# Tuning an antibody Fv against a DUF4160 protein

The target is a DUF4160 domain-containing protein from Bacteroidota: MPKLAIYKTLVFFLYAYDLSERMHVHVSNTKSRKGKSAKIWLDTLEVFEQGSLTSKEINTEVKLLEKYGPQIAKRITEFATEGKINVLHLS

The starting binder is an antibody Fv: VH: QVQLVESGGGLVKPGGSLRLSCAASGFTFSGYNMTWIRQAPGQGLEWVSYISANGNSIYYADSVKGRFTISRDNAKNSLFLQMNSLRVEDTAVYYCARFGVMWEIEVWGQGTTVTVSS VL: DIQMTQSPSSLSASVGDRVTITCRASQSEVDVLNWYQQKPGKAPKLLIYASDLLQSGVPSRFSGSGSGTDFTLTISSLQPEDFATYYCQQYGNPRSLTFGQGTRLEIK

The predicted pose of the binder on its target:
């Protein structure tokens, strides 16, 4: 699964089959190895699956996407056309 | 045909209020984030406010915080900007605009003119 | 706050010229940038998004490049309809959506 961005223990990523769907991003917490990822629509920033992430983690993810959404969307597009990703390290 | 049409501009004295409207057509309005952008006479572009598709995320430029309120009515395909406590420096053409999926500003209305003067 | 500085502020050029306009961001977090064209009395029009992607319907003589803090818009062979004001714009940070001050491109 290609990584798009990293913020502390939160990892933003996609699956290749997601490229045929409305643009969204998966988010997981590396501290929770068995947890399900959250899923967030990148155009509206609506969380459509929370997975195993806490409400606090979801709020952090949404705020990061409000700031870095265009940069993450560009990486999705670059992966779809070129098969490569330069992982974005967020702060 | 994708279209945004602003209305509600006019002449107003300092301290007054105006409400701008933007009518959207030709696309599913409720699926798009929206913004207001203004341009003072002879000046560049200035971002004013943002509202998410579902209305739950709203941001303002520092120059308008506390005075302007952005809102939307998705059932009526409409975006609004309530402008209170208007100042001379708020004089501008106000554009309604739609974000694309990569948050580019891909669709602009024609603008509505707001003049704040004594 | 991210500040965007365009260079030059104004430019005179002839039809057929290669024109380059630059935009510099005050912080290195800006790695995705948009370019707009505005003609007098009209709303702006998107030319380039995400630094280097050409908007549908925009002629291929327009191109964008850059990353980090330095970005360029290039017109490879200037046409009469290209005389306008050009703006760069940063996004990806909703609290600091900013435009450059503009570059006015005039016919020589």
């Amino acid at each position: 699964m290609p990584k798009l961005a990293i913020y502390k223990t939160l990892v933003f990523f996609l699956y290749a089959y997601d490229l045929s769907e409305r643009m969204h991003v998966h988010v997981s917490n590396t501290k929770s190895r068995k947890g399900k990822s959250a899923k967030i629509w990148l155009d509206t920033l609506e969380v459509f699956e929370q997975g195993s992430l806490t409400s606090k983690e979801i709020n952090t993810e949404v705020k990061l996407l409000e700031k870095y959404g265009p940069q993450i969307a560009k990486r999705i597009t670059e992966f779809a056309t070129e098969g490569k990703i330069n992982v974005l390290h967020l702060s | 045909q994708v279209q945004l049409v602003e209305s509600g501009g006019g002449l107003v004295k300092p301290g007054g209020s105006l409400r701008l409207s933007c009518a959207a057509s030709g696309f599913t309005f409720s699926g798009y984030n929206m913004t207001w952008i203004r341009q003072a006479p002879g000046q560049g572009l200035e971002w004013v406010s943002y509202i998410s598709a579902n209305g739950n995320s709203i941001y303002y430029a520092d120059s308008v915080k506390g005075r302007f309120t952005i809102s939307r009515d998705n059932a009526k395909n409409s975006l609004f900007l309530q402008m209170n406590s208007l100042r001379v420096e708020d004089t501008a053409v106000y554009y309604c605009a739609r974000f694309g999926v990569m948050w580019e500003i891909e669709v602009w209305g024609q603008g509505t003119t707001v003049t704040v003067s004594s | 706050d991210i500040q965007m500085t365009q260079s030059p502020s104004s430019l005179s050029a002839s039809v057929g010229d290669r024109v380059t306009i630059t935009c510099r961001a005050s912080q290195s977090e800006v790695d995705v940038l948009n370019w707009y064209q505005q003609k007098p009395g009209k709303a702006p029009k998107l030319l380039i998004y995400a630094s280097d992607l050409l908007q549908s319907g925009v002629p291929s003589r327009f191109s964008g490049s850059g990353s980090g803090t330095d970005f360029t818009l290039t017109i490879s062979s200037l046409q009469p309809e290209d005389f306008a004001t050009y703006y760069c714009q940063q996004y990806g940070n909703p609290r600091s959506l900013t435009f450059g001050q503009g570059t006015r491109l005039e016919i020589k």

The site combines a target loop, L42 to E46, with a helical stretch from K63 to T77. Binder residues carry a VH or VL label and are numbered sequentially along each chain; unlabelled residues belong to the target.

All structures and binding outcomes here are computed predictions, with no experiment behind them. Each variant is built on the baseline, the best design so far, and compared with it.

## VH N33D/V101Y and VL Y91L/G92V

Problem: VH N33 hydrogen-bonds to the D43 backbone, VH V101 rests against M23, VL Y91 meets P70, and VL G92 grazes K67. What happens when all four change?

Solution: Predicted affinity decreases sharply, and the starting design stays. The variant has no reliable pose, so the damage cannot be traced to one substitution.

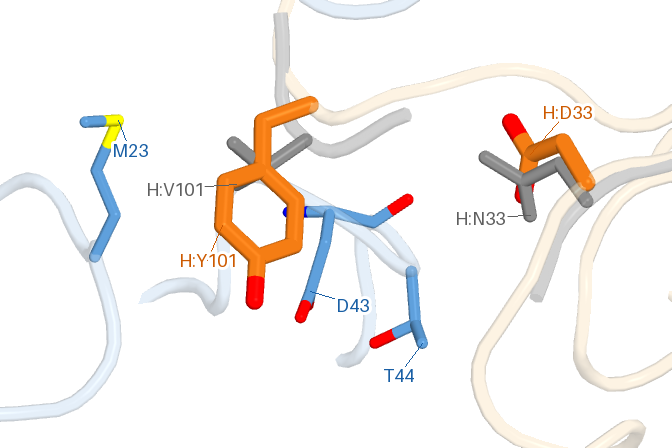
VH V101Y and VH N33D overlaid on the earlier pose near M23, D43 and T44, with old side chains gray, new ones orange and target residues blue. In every panel, a dashed line is a polar contact in that particular model; the description keeps to bonds found in a majority of the models.

## VH N54H and VL Y91W

Problem: VH N54 brushes E46, while VL Y91 lies against P70. How do histidine and tryptophan fare here?

Solution: Predicted affinity decreases, and the pair is dropped. The binding geometry is uncertain, though tryptophan may be too bulky beside P70.

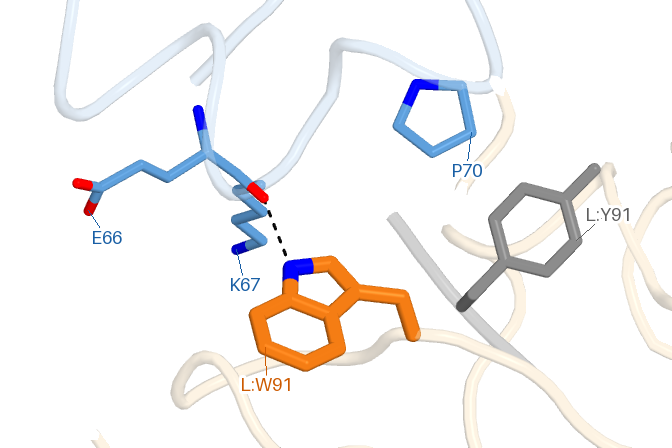
VL Y91W beside E66, K67 and P70.

## VH S57T and VL V32L

Problem: VH S57 hydrogen-bonds to E66, and VL V32 touches Q71 and K74. What does an extra carbon on each do?

Solution: Predicted affinity increases, making this the baseline. VL L32 keeps both neighbours and also reaches P70, while VH T57 has no stable contact. VH Y59 loses its packing against E66, and VL D31 its salt bridge to R75. Leucine's longer nonpolar reach plausibly outweighs these losses, although the substitutions are not tested apart.

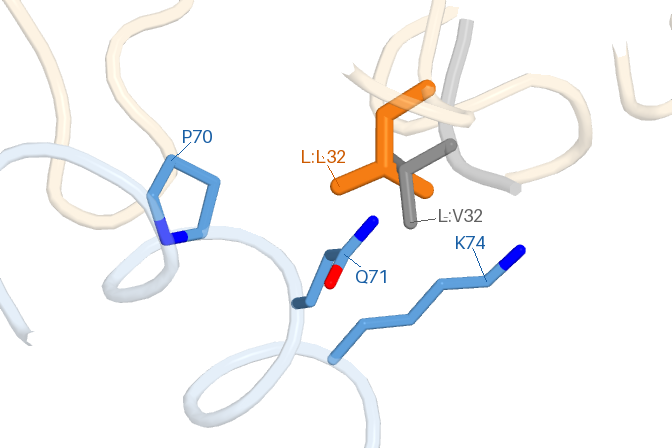
VL V32L with P70, Q71 and K74.

## VL L32M/L53I

Problem: VL L32 now covers P70, Q71 and K74, and VL L53 skims T77. Do other hydrophobic shapes change the picture?

Solution: The variant is set aside because predicted affinity decreases. VL M32 touches the same residues and VL I53 meets K74, so the contacts do not explain the loss.

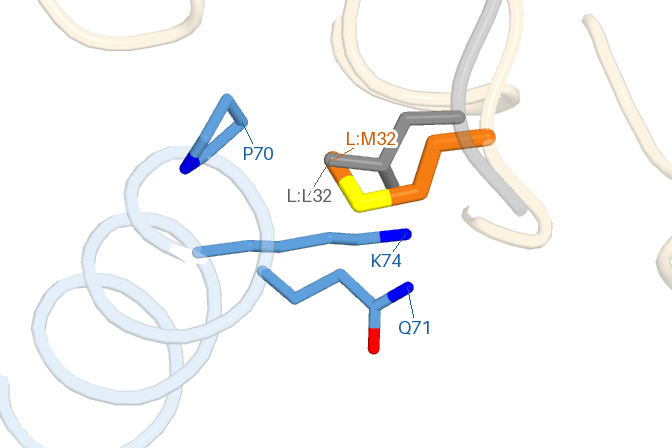
VL L32M with P70, Q71 and K74.

## VH N33R/M102L

Problem: VH N33 bonds to the D43 backbone, and VH M102 sits against A73 and K74. What follows from arginine and leucine?

Solution: A large decrease in predicted affinity leaves the baseline unchanged. No dependable pose emerges. Arginine may be too long to reproduce asparagine's hydrogen bond, or branched leucine may fit the helix poorly.

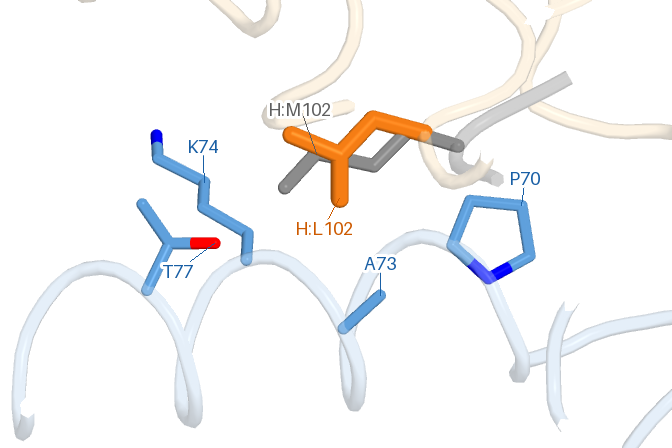
VH M102L near P70, A73, K74 and T77.

## VL D52L

Problem: VL D52 forms a salt bridge with K74. What if a similarly shaped but nonpolar leucine takes its place?

Solution: Predicted affinity decreases steeply, so aspartate stays. The Fv can no longer be placed with confidence. This lone substitution ties the loss to one position, probably because leucine cannot pair with the lysine's positive charge.

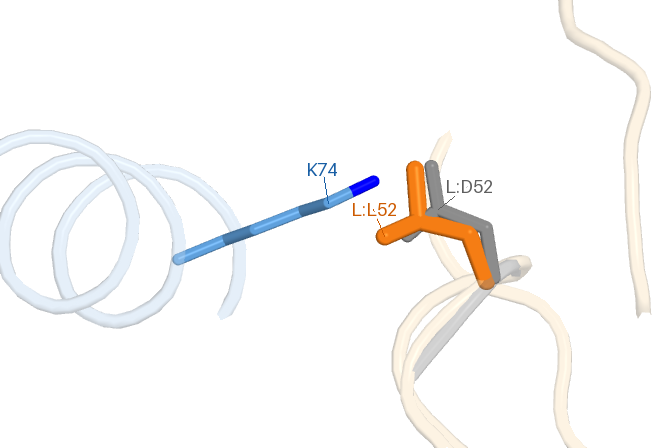
VL D52L overlaid on the earlier pose beside K74.

## VL A50W/R95I

Problem: VL A50 nestles against K74 and hydrogen-bonds to it through its backbone, while VL R95 lightly contacts L45 and E66. How are tryptophan and isoleucine received?

Solution: Predicted affinity decreases greatly, and neither is kept. The pose is unresolved, but a large ring replacing a methyl group could crowd K74.

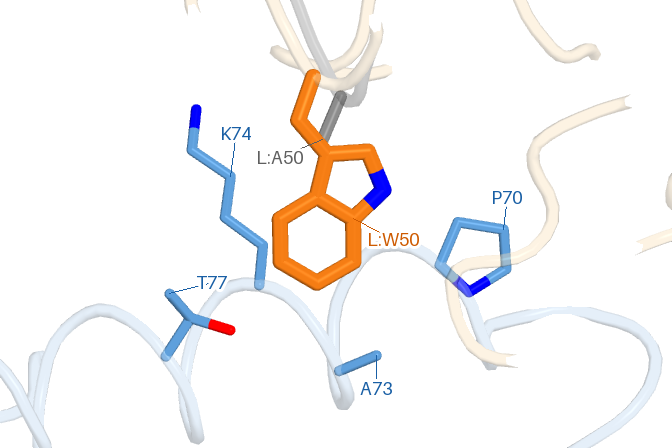
VL A50W near P70, A73, K74 and T77.

## VL A50S/Y91S

Problem: VL A50 contacts K74, and VL Y91 contacts P70. What does serine do at both positions?

Solution: The baseline stands, as predicted affinity decreases sharply. With no trustworthy pose, one guess is that removing the tyrosine ring uncovers P70. Added polarity at VL position 50 may also contribute.

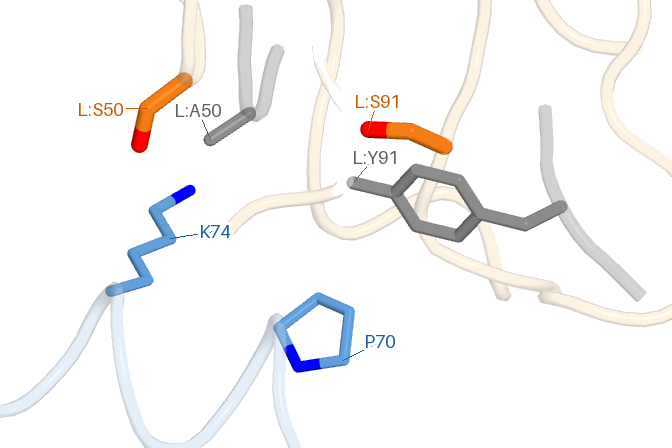
VL A50S/Y91S with P70 and K74.

## VH N33D and VL R95K

Problem: VH N33 bonds to the D43 backbone, and VL R95 grazes L45 and E66. Do close chemical relatives behave differently?

Solution: Predicted affinity decreases by a wide margin, and both are discarded. The complex is uncertain, but aspartate lacks asparagine's side-chain hydrogen-bond donor and would bring negative charge to an acidic loop.

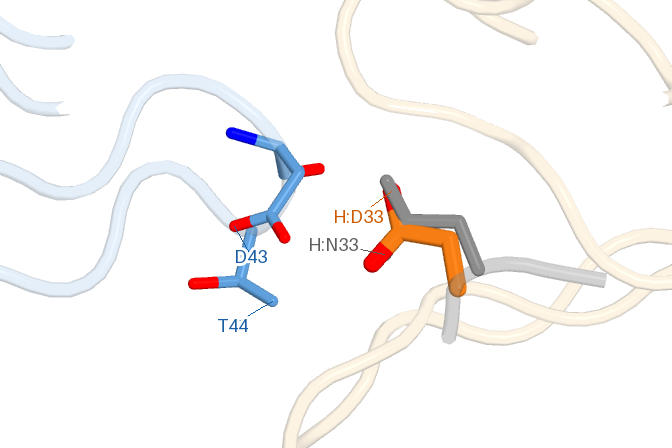
VH N33D beside D43 and T44.

## VL D52Y/N93R

Problem: VL D52 pairs with K74, while VL N93 sits at the fringe of E66 and K67. What comes of larger side chains here?

Solution: Predicted affinity decreases heavily, and the baseline holds. There is no convincing pose. Losing the salt bridge is a likely cause, consistent with VL D52L, though arginine near K67 could add repulsion.

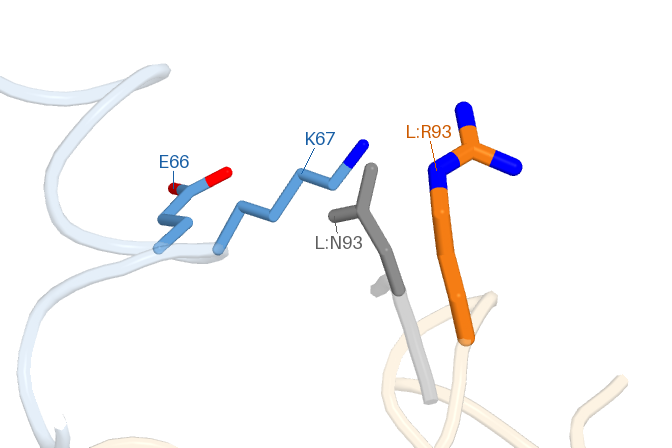
VL N93R overlaid on the earlier pose near E66 and K67.

## VH M102V and VL L32I/L53K/R95S

Problem: VH M102 touches A73 and K74, and VL L32 touches P70, Q71 and K74. VL L53 only brushes T77, as VL R95 does L45 and E66. What is the effect of replacing them together?

Solution: The set is dropped after a large decrease in predicted affinity. Its placement is unreliable. Valine and isoleucine branch close to the backbone and may fit the helix less well, but the other substitutions could share the blame.

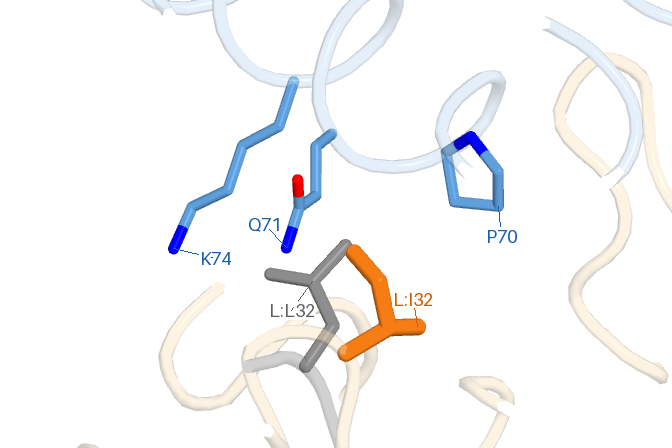
VL L32I overlaid on the earlier pose with P70, Q71 and K74.

## VH M102F and VL V30I/G92E/N93S

Problem: VH M102 lies against A73 and K74. VL V30 skims Q71, VL N93 skims E66 and K67, and VL G92 has no lasting contact. How does this combination fare?

Solution: Predicted affinity increases, and all four enter the baseline. VH F102 adds P70 to the old contacts, and VL S93 settles against K67. VL I30 grazes K67, while VL E92 finds no steady partner.

New hydrogen bonds join the VL E29 backbone to Q71 and VL Y91 to the K67 backbone, although VH V101 leaves M23. The phenyl ring may cover the helix better, but its contribution is not isolated.

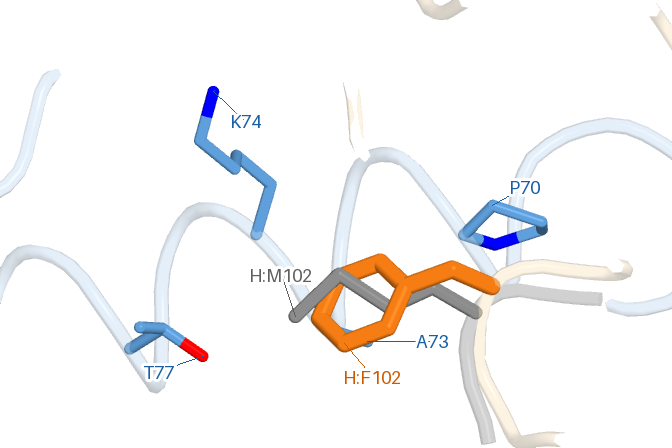
VH M102F with P70, A73, K74 and T77.

## VH Y32H/F102P and VL L53I/S93V

Problem: In this baseline, VH Y32 brushes T44, VH F102 spans P70, A73 and K74, VL L53 meets K74, and VL S93 meets K67. What do these four substitutions bring?

Solution: Predicted affinity decreases sharply, so none is adopted. VH P102 loses K74, VH H32 has no stable contact, and the VL E29 bond to Q71 disappears. VL I53 retains K74, VL V93 adds E66, and VH gains packing on M23, T44 and L45. Proline's small ring and constrained backbone may cost more than those gains repay.

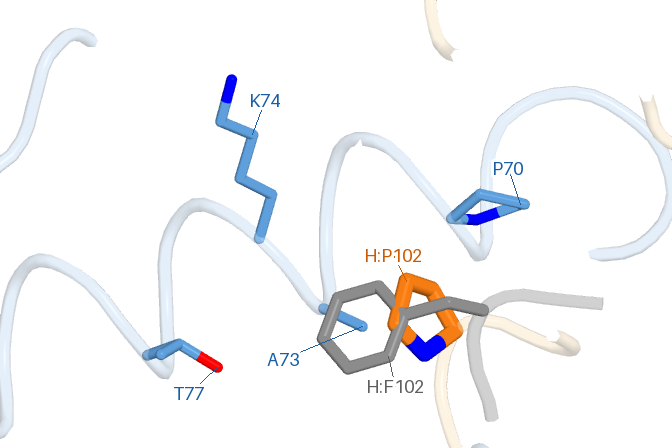
VH F102P with P70, A73, K74 and T77.

## VL S93Q/R95G

Problem: VL S93 rests on K67, and VL R95 now rests on L45. How much do these side chains matter?

Solution: Predicted affinity is essentially unchanged, and the baseline is retained. Neither new residue holds a steady contact, while VL L53 gains T77. Both old side chains seem dispensable here, hinting that earlier losses involving VL R95 owe more to the accompanying substitutions.

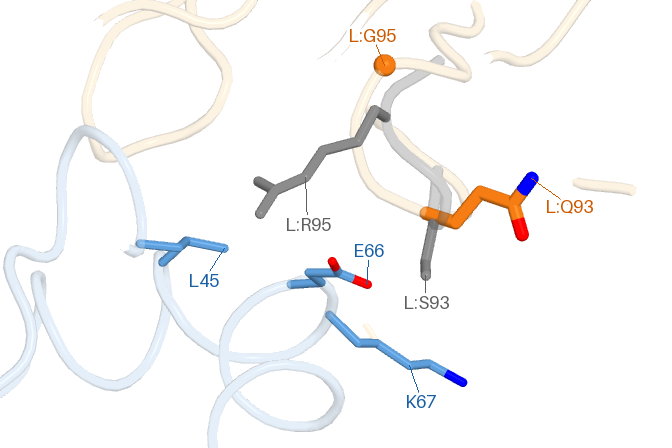
VL S93Q/R95G near L45, E66 and K67.

## VH F102E and VL R95T

Problem: VH F102 covers P70, A73 and K74, and VL R95 touches L45. What happens with glutamate near the lysine and threonine replacing the arginine?

Solution: Predicted affinity decreases steeply, and the variant is rejected. No clear pose forms. Since VL R95 appears replaceable, the likelier cause is a charge facing nonpolar P70 and A73.

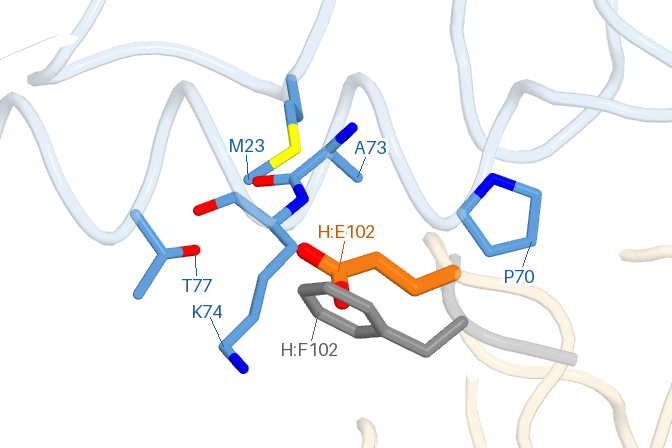
VH F102E overlaid on the earlier pose near M23, P70, A73, K74 and T77.

## VL P94V

Problem: VL P94 touches E66 and K67 in the starting design but has no persistent contact in the baseline. What does valine change?

Solution: Predicted affinity increases, and valine is carried forward. It lies against E66 and makes a backbone-to-backbone hydrogen bond with it. VH Y59 also regains a hydrogen bond to E66, while VL R95 releases L45. Proline has no backbone NH, so supplying that donor and freeing the loop may explain the gain.

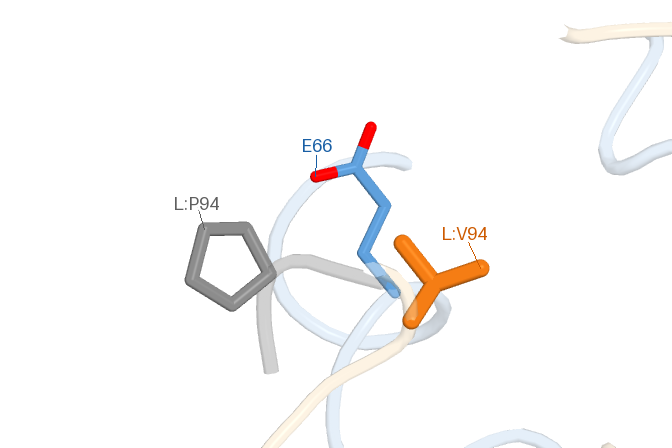
VL P94V beside E66, with the old binder overlaid on the new pose.

## VH Y32H/W103F

Problem: VH Y32 now has no steady partner, while VH W103 contacts L65, E66, K67 and P70. How do smaller rings fare?

Solution: Predicted affinity increases, and both are kept. VH F103 gives up L65 but holds the rest, VH H32 stays largely clear of the target, and VH N33 gains packing on T44. A smaller ring may let the Fv seat better, though either substitution could be responsible.

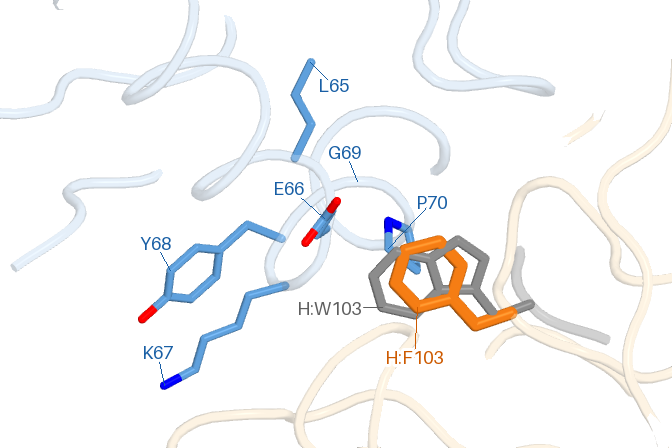
VH W103F beside the target stretch from L65 to P70.

## The resulting design

The best design carries VH Y32H/S57T/M102F/W103F and VL V30I/V32L/G92E/N93S/P94V. Its predicted affinity is far above that of the start, and its interface is modelled with confidence.

Its sequence is: VH: QVQLVESGGGLVKPGGSLRLSCAASGFTFSGHNMTWIRQAPGQGLEWVSYISANGNTIYYADSVKGRFTISRDNAKNSLFLQMNSLRVEDTAVYYCARFGVFFEIEVWGQGTTVTVSS VL: DIQMTQSPSSLSASVGDRVTITCRASQSEIDLLNWYQQKPGKAPKLLIYASDLLQSGVPSRFSGSGSGTDFTLTISSLQPEDFATYYCQQYESVRSLTFGQGTRLEIK

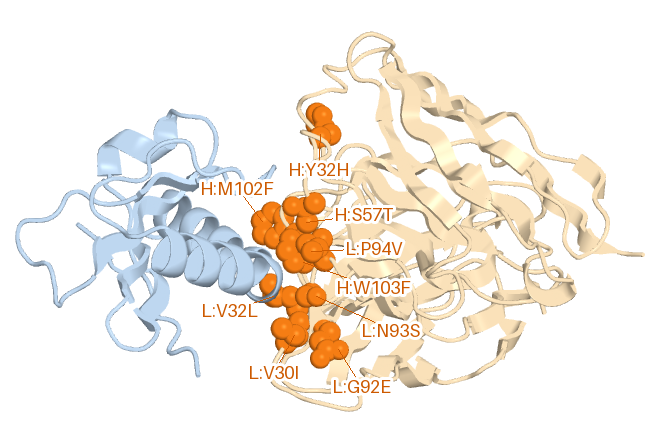
The whole final complex, with the target pale blue, the binder pale orange and side chains that differ from the start as orange spheres.

## What this target wants from a binder

The predictions favor hydrophobic cover around P70, with phenylalanines at VH 102 and 103, leucine at VL 32 and tyrosine at VL 91. Most of that evidence comes from combined substitutions. The cleanest lessons are to keep aspartate at VL 52, opposite K74, and to prefer valine over proline at VL 94, where the backbone bonds to E66.

Around this core, the modelled interface uses a small VL A50 against K74 and neutral amides, VH N33 and VH N54, against the acidic loop. VH Y59 hydrogen-bonds to K63 and E66, VL E29 pairs with K67, and VL D31 bonds to Q71.

The predictions disfavor removing the VL 52 charge. With less certainty about the individual causes, they also disfavor charge at VH 33, replacing VL A50 or VL Y91, and short, branched aliphatic or charged residues at VH 102.